# Minibinder mutants against a ChrR-like cupin

The target is a bacterial ChrR-like cupin domain-containing protein.

Target sequence: MTTTLHRLFGATVLTLLLTATGAYSEPLEASRLTPDELKWVVMPNGVARAYLAGDDKKPGVYAYLARIPANFKNLPHWHPDERVVTVISGTMYIGYGEQFDEGRLKALPAGSFWTEPAKQAHFTWAKTGEVVIYVVGMGPSGTTQVAPAGEKQ

Starting binder sequence: DDRDDSGFTKAEQRANVRAGQQIARRMLRRYERLAAAGGPQAKMYRQMAEFLRAKLAVLQAMERKLQ

Folding the sequences together gives this model.
Amino acid sequence: MTTTLHRLFGATVLTLLLTATGAYSEPLEASRLTPDELKWVVMPNGVARAYLAGDDKKPGVYAYLARIPANFKNLPHWHPDERVVTVISGTMYIGYGEQFDEGRLKALPAGSFWTEPAKQAHFTWAKTGEVVIYVVGMGPSGTTQVAPAGEKQ
Amino acid sequence: DDRDDSGFTKAEQRANVRAGQQIARRMLRRYERLAAAGGPQAKMYRQMAEFLRAKLAVLQAMERKLQ
């Protein structure tokens, strides 16, 4: 009764190969967008996004603009992917770490650039007004909030 | 001081944009090396390098506006 084992082994190997080949190489479609053509979607936290390329829920490179409301604090969080960010307008205050700490914030005016290493916690504050940022990352992405020791509601 | 609404002088903003460009160039070189090393993520790293080159062009244009 060795024939049954061969069939199971062959099917398992083929399934694994097909699964592996689809994860990392979604091609980008050609696209050209003016500001008036952007589709802004408001997220539950009040941040708006306009997607430029890809889909941050899927494997592959994605790019979007984010509009951050004035005074918005994004408490310590991290992403599974490495992301690179440009400040398009306004000034973003950003720090790295697992506790929100105003003393660790650096003010990044328009034209500034920062990195978000994979699984490294960071926090931001649109302290002086609305901020628009340009985010590029390697999906699938996500956001994990850090449970800060000693933080009170 | 010649601070604008951001709270920065033009000199401070230029320095900040230039520092961001240096970081972006280091990241670009890293993605190019990862792409050249091959493997299942090489195409994704090539795409990241393309986006980072475009970001560098944007950063350079923004720096010129601060002159």
């Amino acid at each position: 009764m060795t024939t049954t084992l061969h069939r199971l082994f062959g099917a398992t190997v083929l399934t694994l190969l097909l699964t592996a080949t689809g994860a990392y190489s979604e091609p980008l479609e050609a696209s050209r967008l003016t500001p008036d053509e952007l589709k802004w979607v408001v997220m539950p936290n009040g941040v708006a996004r306009a997607y430029l390329a890809g889909d941050d829920k899927k494997p592959g490179v994605y790019a979007y603009l984010a509009r951050i409301p004035a005074n918005f604090k994004n408490l310590p969080h991290w992403h599974p992917d490495e992301r690179v960010v440009t400040v398009i307008s306004g000034t973003m205050y950003i720090g790295y770490g697992e506790q929100f700490d105003e003393g660790r914030l650096k003010a990044l005016p328009a034209g500034s650039f920062w990195t978000e290493p994979a699984k490294q916690a960071h926090f931001t504050w649109a302290k002086t007004g609305e901020v628009v940022i340009y985010v590029v990352g390697m999906g699938p992405s996500g956001t994990t909030q850090v449970a800060p020791a000693g933080e009170k509601q | 001081d010649d601070r604008d609404d951001s709270g920065f002088t033009k000199a401070e903003q230029r320095a900040n944009v230039r520092a961001g460009q240096q970081i972006a160039r280091r990241m670009l070189r890293r993605y190019e090396r990862l792409a050249a090393a091959g493997g299942p993520q090489a195409k994704m790293y090539r795409q990241m390098a393309e986006f980072l080159r475009a970001k560098l062009a944007v950063l350079q244009a923004m720096e010129r506006k601060l002159q």

All structures and binding outcomes here are computed predictions, not measurements.

## 1. Gln47His + Leu59Tyr

On binder helix 2, Gln47 hydrogen-bonds to the backbone of target Glu26 and touches Val61, while Leu59 rests on target Gly111. Model output for this pair: greatly impaired binding, so the starting design remains the parent sequence. No reliable pose emerges. Tyrosine may be too bulky against the target strand, but the replacements are not tested separately.

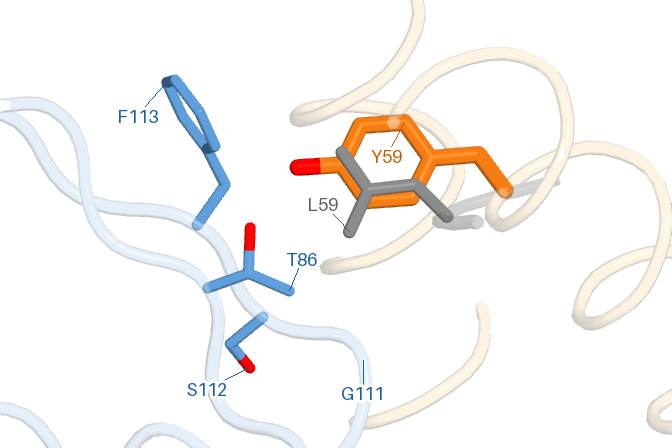
Leu59Tyr laid onto the parent pose near target Thr86, Gly111, Ser112 and Phe113, with the old side chain gray, the new one orange and target residues blue. Throughout, dashed lines are the polar contacts of just the one model drawn; a bond that most other predictions lack is treated as absent in the text.

## 2. Val17Gln + Met48Asp + Met62Phe

Binder Val17, on helix 1, touches target Gly111. On helix 2, Met48 covers target Val61, Val136, Gly137 and Met138, and Met62 meets target Ile88, Ala110 and Gly111. The expectation is that these replacements weaken binding severely, and they are discarded. The binder cannot be placed with confidence, plausibly because aspartate brings a charge into a hydrophobic patch.

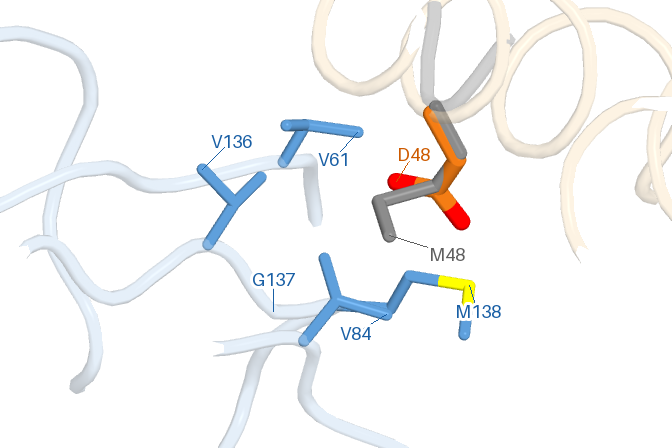
Met48Asp laid onto the parent pose near target Val61, Val136 and Met138.

## 3. Phe8Asp + Leu52Ile + Leu59Gly

Binder loop residue Phe8 lies against target Ala107 and Pro109, while helix 2 residues Leu52 and Leu59 touch target Phe113 and Gly111, respectively. Following these replacements, the target is predicted to be bound far worse than by the parent sequence, which stays. The complex is uncertain. Aspartate and glycine both remove nonpolar surface, and glycine may also loosen the helix.

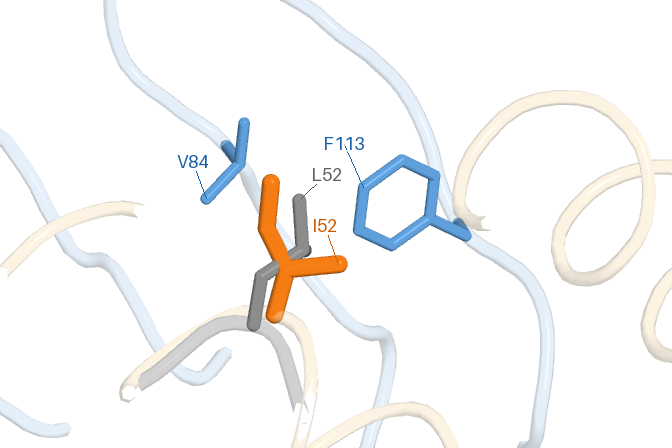
Leu52Ile laid onto the parent pose beside target Val84 and Phe113.

## 4. Ala24Val + Met27Ile + Lys55Met

On binder helix 1, Ala24 touches target Phe113 and Met27 touches target Thr115. Lys55, on helix 2, hydrogen-bonds to target Thr86 and the backbone of Val84 and Tyr134. The modelled call for this mutant: worse, and not adopted. No dependable pose shows why. Crowding by the branched side chains or loss of lysine's bonds could contribute.

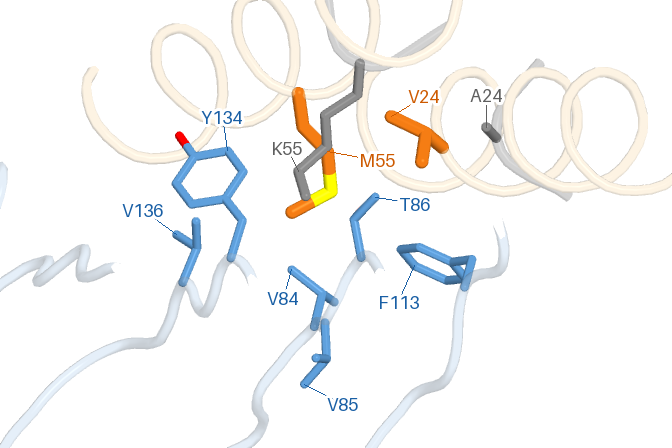
Lys55Met and Ala24Val with target Val84, Thr86, Phe113 and Tyr134.

## 5. Arg30Lys

Arg30, on binder helix 1, forms a salt bridge with target Glu82. The Arg30Lys mutant is a keeper, predicted to bind better, and becomes the parent sequence. Lysine preserves the bridge. Binder Gln47 gains contact with target Leu28 but loses its bond to Glu26, and binder Lys43 leaves target Ser25. The shorter cation may let the helices settle differently.

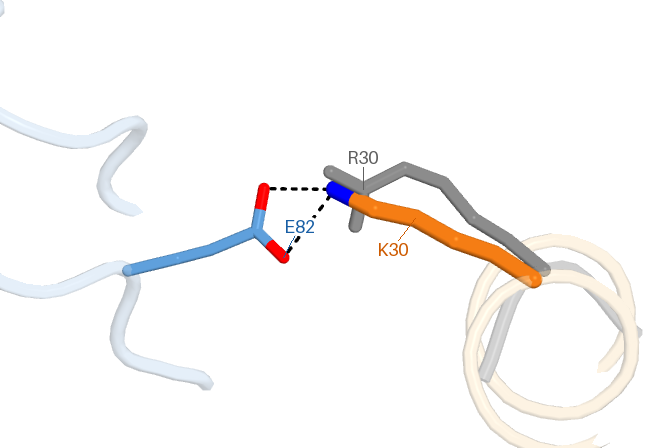
Arg30Lys beside target Glu82.

## 6. Gln41Lys + Gln47Phe + Met48Ile

Binder loop residue Gln41 has no consistent partner. On helix 2, Gln47 touches target Leu28 and Val61, and Met48 spans target Val61 and Val136 through Met138. Model output for the combination: sharply impaired binding, so the parent sequence stands. There is no trustworthy pose. Branched isoleucine may fit poorly where flexible methionine lies, and phenylalanine removes a polar group beside a target loop.

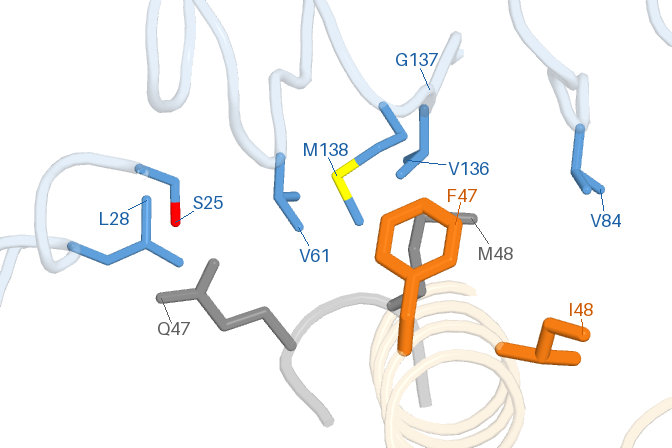
Gln47Phe and Met48Ile with target Leu28, Val61, Val136 and Met138.

## 7. Phe8Tyr + Ile23Gly + Phe51Leu

In the binder, loop residue Phe8 touches target Ala107 and Pro109, and Ile23 on helix 1 touches target Phe113. Phe51, on helix 2, sits among target Leu28, Val61, Ala63 and Val136. The expectation is that this set strengthens binding greatly, and all three replacements carry forward.

Tyr8 retains target Pro109, Gly23 only grazes target Phe113, and Leu51 exchanges target Ala63 for Tyr62. Binder Met27 now reaches target Val84 and Phe113, while binder Ala24 and Leu52 lose their packing against that ring. Smaller side chains may permit closer seating, though no single replacement can be credited.

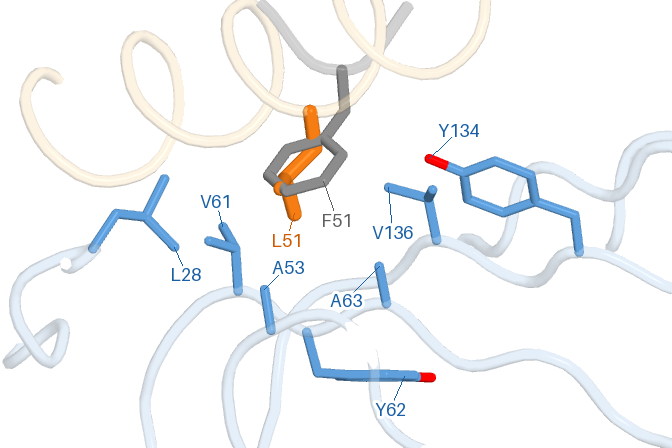
Phe51Leu among target Leu28, Val61, Tyr62, Ala63 and Val136.

## 8. Gly20Ala

Gly20, on binder helix 1, lightly brushes target Gly111 and Phe113. Following Gly20Ala, the target is expected to be bound far worse than by the parent sequence, so glycine stays. No convincing complex results. The helix probably passes so near the target strand that a methyl group crowds it without offering a hydrogen bond in return.

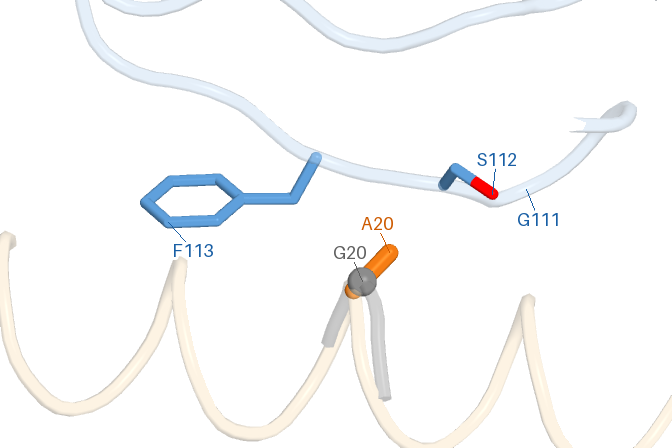
Gly20Ala laid onto the parent pose by target Gly111, Ser112 and Phe113.

## 9. Arg26Gln

Arg26, on binder helix 1, makes only glancing contact with target Phe113. The predicted call for Arg26Gln: no real difference, and the parent sequence is retained. Glutamine finds no lasting partner, which suggests that this position contributes little to the interface.

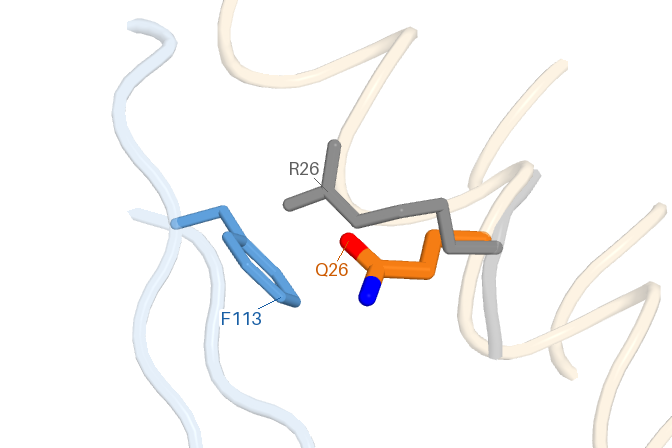
Arg26Gln near target Phe113.

## 10. Val17Gly + Gly23Ser + Met62Val

On binder helix 1, Val17 touches target Gly111 and Gly23 skims target Phe113. Met62, on helix 2, rests on target Ile88. This mutant is one to drop, with much weaker predicted binding. Its placement is unresolved. Shortening residues 17 and 62 could remove packing, while serine adds bulk near the target's aromatic ring.

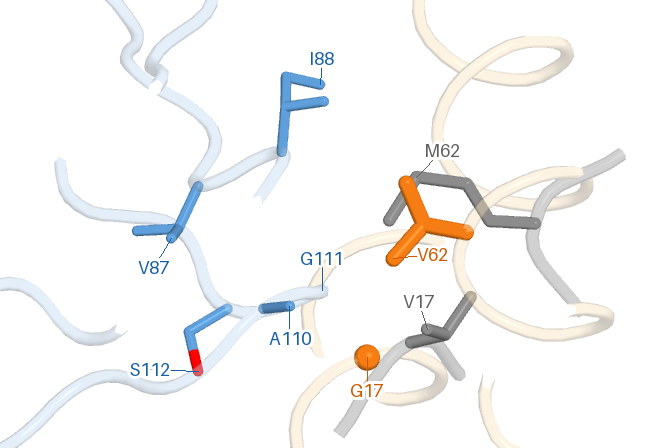
Met62Val and Val17Gly with target Ile88, Ala110 and Gly111.

## 11. Lys43Glu + Ala54Pro + Lys55Gln

Along binder helix 2, Lys43 grazes target Ser25 and Ala54 grazes target Tyr134. Lys55 bonds to target Thr86 and the backbone of Val84 and Tyr134. Model output for these replacements: heavily impaired binding, and none is kept.

Glu43 touches target Ser25, Pro54 has no stable contact, and Gln55 lies against target Thr86 and Tyr134 without lysine's bonds. Binder Met27 and Tyr31 also lose some packing. Proline is a likely cause, since it interrupts the hydrogen bonding of a helix.

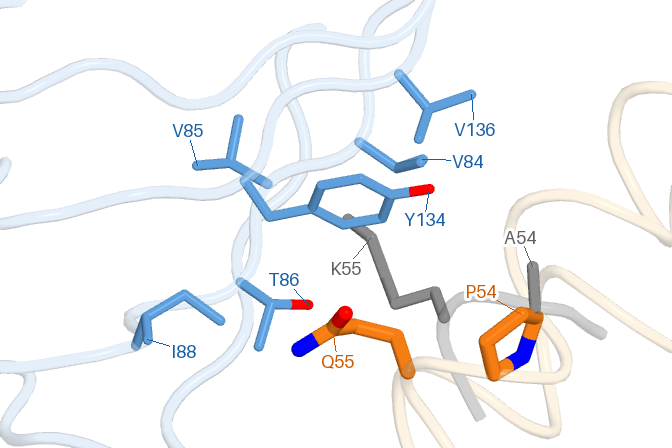
Lys55Gln and Ala54Pro with target Val84, Thr86 and Tyr134.

## 12. Gly23Met + Lys30His + Met44Val

On binder helix 1, Gly23 just reaches target Phe113 and Lys30 pairs with target Glu82. Met44, on helix 2, contacts target Met138. The expectation is that this combination weakens binding drastically, so it is set aside. No pose is credible. Mostly neutral histidine would be a poor salt-bridge partner, valine may be too short, and methionine may crowd the target ring.

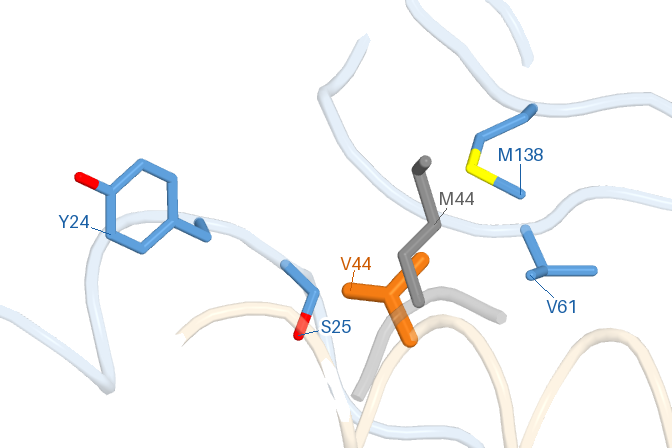
Met44Val with target Tyr24, Ser25, Val61 and Met138.

## 13. Tyr8Gln

Binder loop residue Tyr8 leans on target Pro109. Following Tyr8Gln, the target is predicted to be bound about as well as by the parent sequence, which keeps tyrosine. Glutamine touches the same proline, so this contact apparently does not require an aromatic ring.

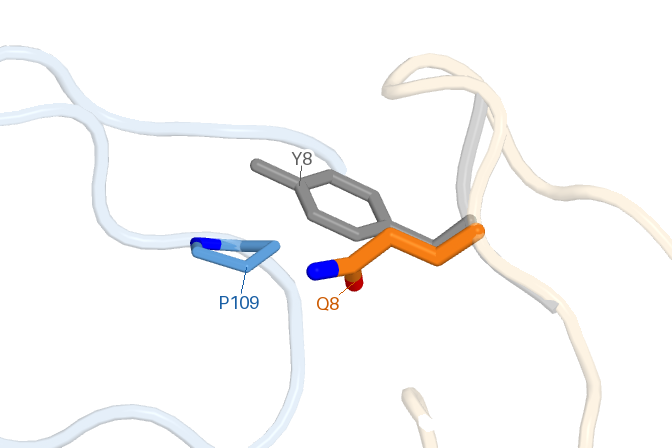
Tyr8Gln beside target Pro109.

## 14. Ser6Asp + Ala24Val

Binder loop residue Ser6 has no regular target contact, and Ala24 on helix 1 only brushes target Phe113. The computed call for the pair: better, and both join the parent sequence.

Asp6 hydrogen-bonds to target Thr91 and Thr128, Val24 lightly touches target Thr86 and Phe113, and binder Leu52 gains target Val136. The carboxylate may anchor the loop, or valine may improve the seating of the helices; their effects are not separated here.

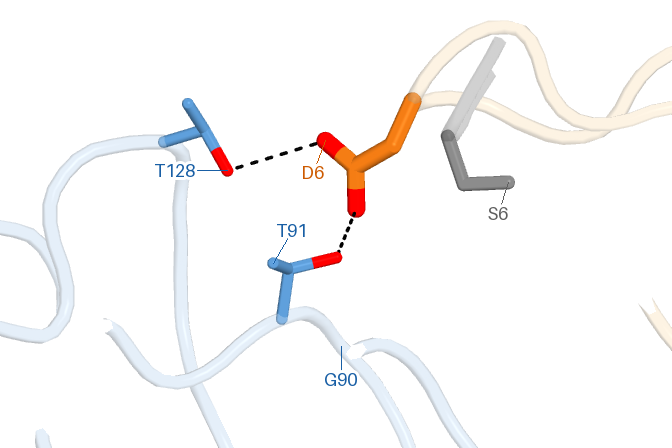
Ser6Asp with target Gly90, Thr91 and Thr128.

## 15. Tyr31Met + Met44Phe

Tyr31, on binder helix 1, hydrogen-bonds to target Glu82. Both it and Met44, on helix 2, lie against target Met138. This mutant is a drop, modelled to bind far worse. The binder shifts: Met31 holds no contact, Phe44 meets target Gly60, and binder Met27 loses target Glu82, Phe113 and Thr115. Removing the hydroxyl and adding a rigid ring nearby probably unseats this end of the interface.

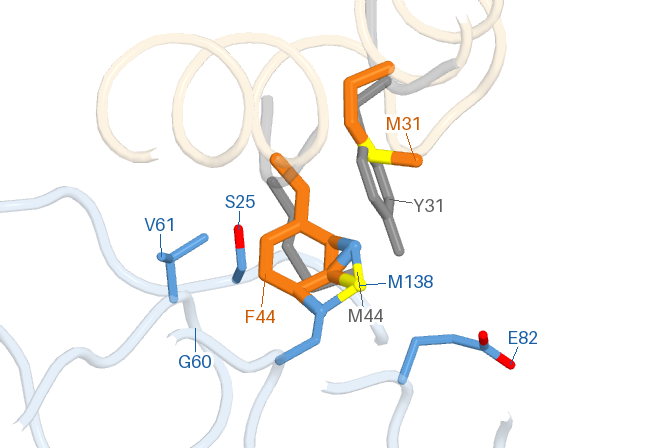
Met44Phe and Tyr31Met with target Gly60, Glu82 and Met138.

## 16. Gly20Ser + Lys55Met

Gly20, on binder helix 1, skims target Gly111 and Phe113. Lys55, on helix 2, bonds to target Val84, Thr86 and Tyr134. Model output for this pair: essentially unaltered binding, and the parent sequence stays.

Ser20 hydrogen-bonds to the backbone of target Gly111 and Phe113, which alanine's side chain cannot do. Met55 lacks lysine's bonds but lies across target Val84, Val85, Thr86, Tyr134 and Val136. Gains and losses may cancel. With Ala24Val and Lys55Met both tolerated here, Met27Ile becomes the main suspect in mutant 4, although the backgrounds differ.

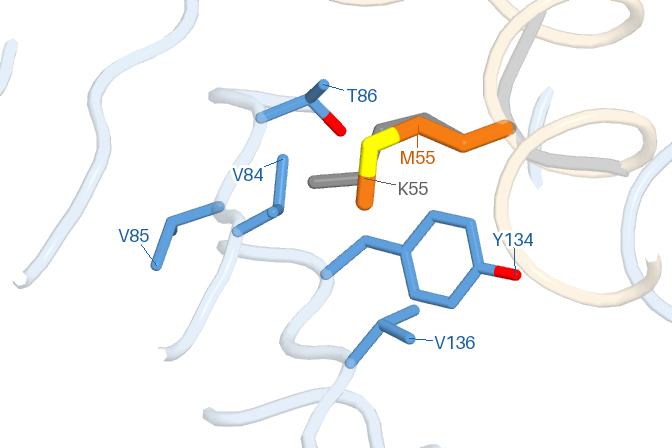
Lys55Met, with the old binder laid onto the new pose, near target Val84, Thr86, Tyr134 and Val136.

## 17. Arg26Gln + Leu51Pro + Ala54Ser

Binder Arg26, on helix 1, grazes target Phe113. On helix 2, Leu51 nestles among target Leu28, Val61, Tyr62 and Val136, and Ala54 brushes target Tyr134. The expectation is that these replacements weaken binding greatly, and they are rejected.

The binder takes a different pose, with Pro51 and Ser54 disengaged and Gln26 just reaching target Glu130. Since Arg26Gln alone changes little, the likeliest cause is proline, which both strips hydrophobic contact and distorts helices.

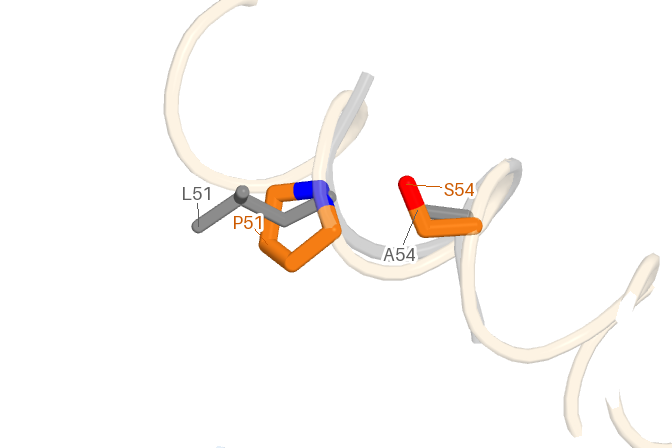
Leu51Pro and Ala54Ser, with the old binder laid onto the new pose and no target residue near enough to draw.

## 18. Asp6Gly + Lys55Gln

Binder loop residue Asp6 bonds to target Thr91 and Thr128, and Lys55 on helix 2 bonds to target Val84, Thr86 and Tyr134. Following these replacements, the target is predicted to be bound about as well as by the parent sequence, which is kept.

Gly6 loses the threonine bonds. Gln55 preserves the backbone bonds to target Val84 and Tyr134, and binder Met62 gains target Ala110. The loop's bonds thus seem dispensable, and the tolerance of glutamine supports proline as the problem in mutant 11.

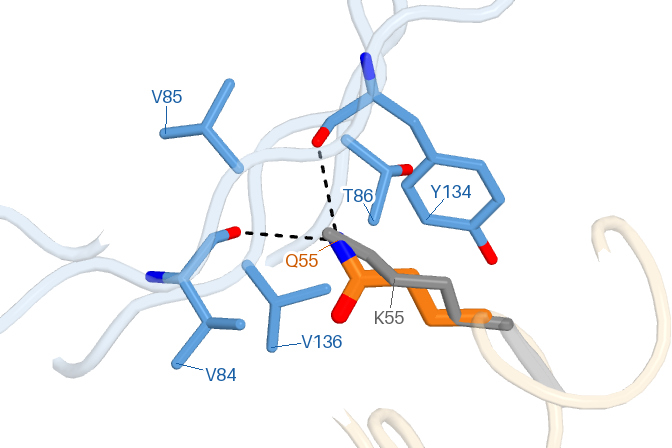
Lys55Gln with target Val84, Thr86, Tyr134 and Val136.

## 19. Met44Glu + Met62Gln

Toward opposite ends of binder helix 2, Met44 touches target Met138 and Met62 touches target Ile88. This mutant is dropped, as it is predicted to bind worse. Glu44 still meets target Met138, and Gln62 bonds to the backbone of target Ile88. However, binder Tyr31 loses target Met138, and binder Gln47 loses its bond to target Ser25. Polar groups probably cover these nonpolar sites less well than methionine.

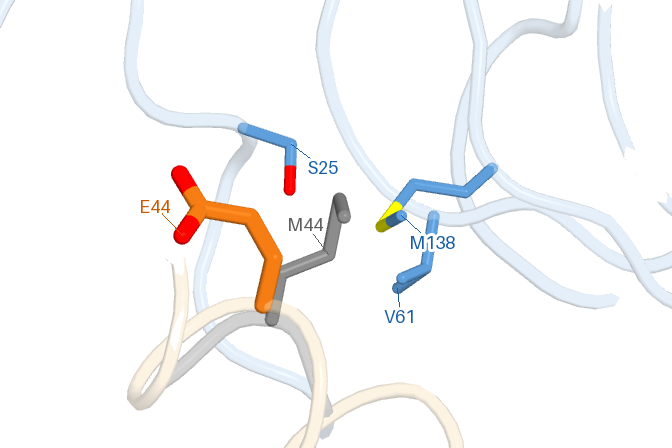
Met44Glu with target Ser25, Val61 and Met138.

## Best design

Mutant 14 is the best overall and is predicted to bind far better than the start, with a confidently modelled interface. It carries Ser6Asp + Phe8Tyr + Ile23Gly + Ala24Val + Arg30Lys + Phe51Leu.

Final sequence: DDRDDDGYTKAEQRANVRAGQQGVRRMLRKYERLAAAGGPQAKMYRQMAELLRAKLAVLQAMERKLQ

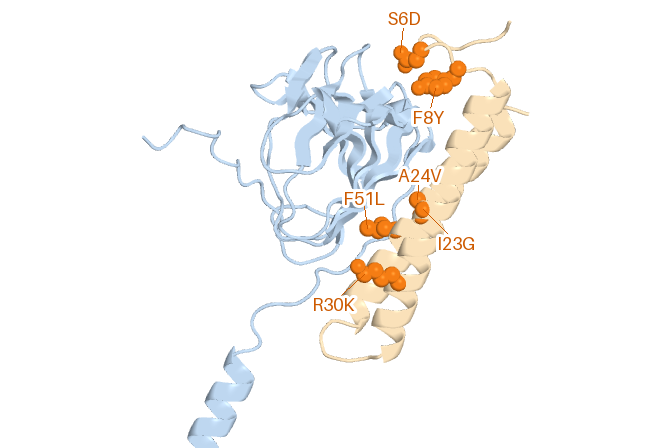
The final complex, with the target pale blue, the binder pale orange and side chains that differ from the start as orange spheres.

## What this target wants from a binder

The predictions favor a hydrophobic face of mostly methionine and leucine laid across the target's strands. Binder Met48, Leu51 and Leu52 cover the patch around target Val61 and Val136, while binder Met27 reaches target Val84 and Phe113. At the ends, binder Met44 and Tyr45 meet target Met138, and binder Leu59 and Met62 cover target Thr86, Ile88 and Gly111.

The favored partners for target Glu82 are binder Lys30 and Tyr31. Binder position 55 accepts long, unbranched side chains: lysine, or glutamine or methionine in the combinations tried. Near target Phe113, the models prefer glycine at binder position 23, and glycine or possibly a hydrogen-bonding serine at 20. Binder positions 6, 8 and 26 appear more forgiving.

The predictions argue against alanine at binder position 20, proline within helix 2, acidic residues at 44 or 48, and trimming contact residues 17 or 59 to glycine. Only the first of these rests on a single replacement; the others are inferred from combined mutants.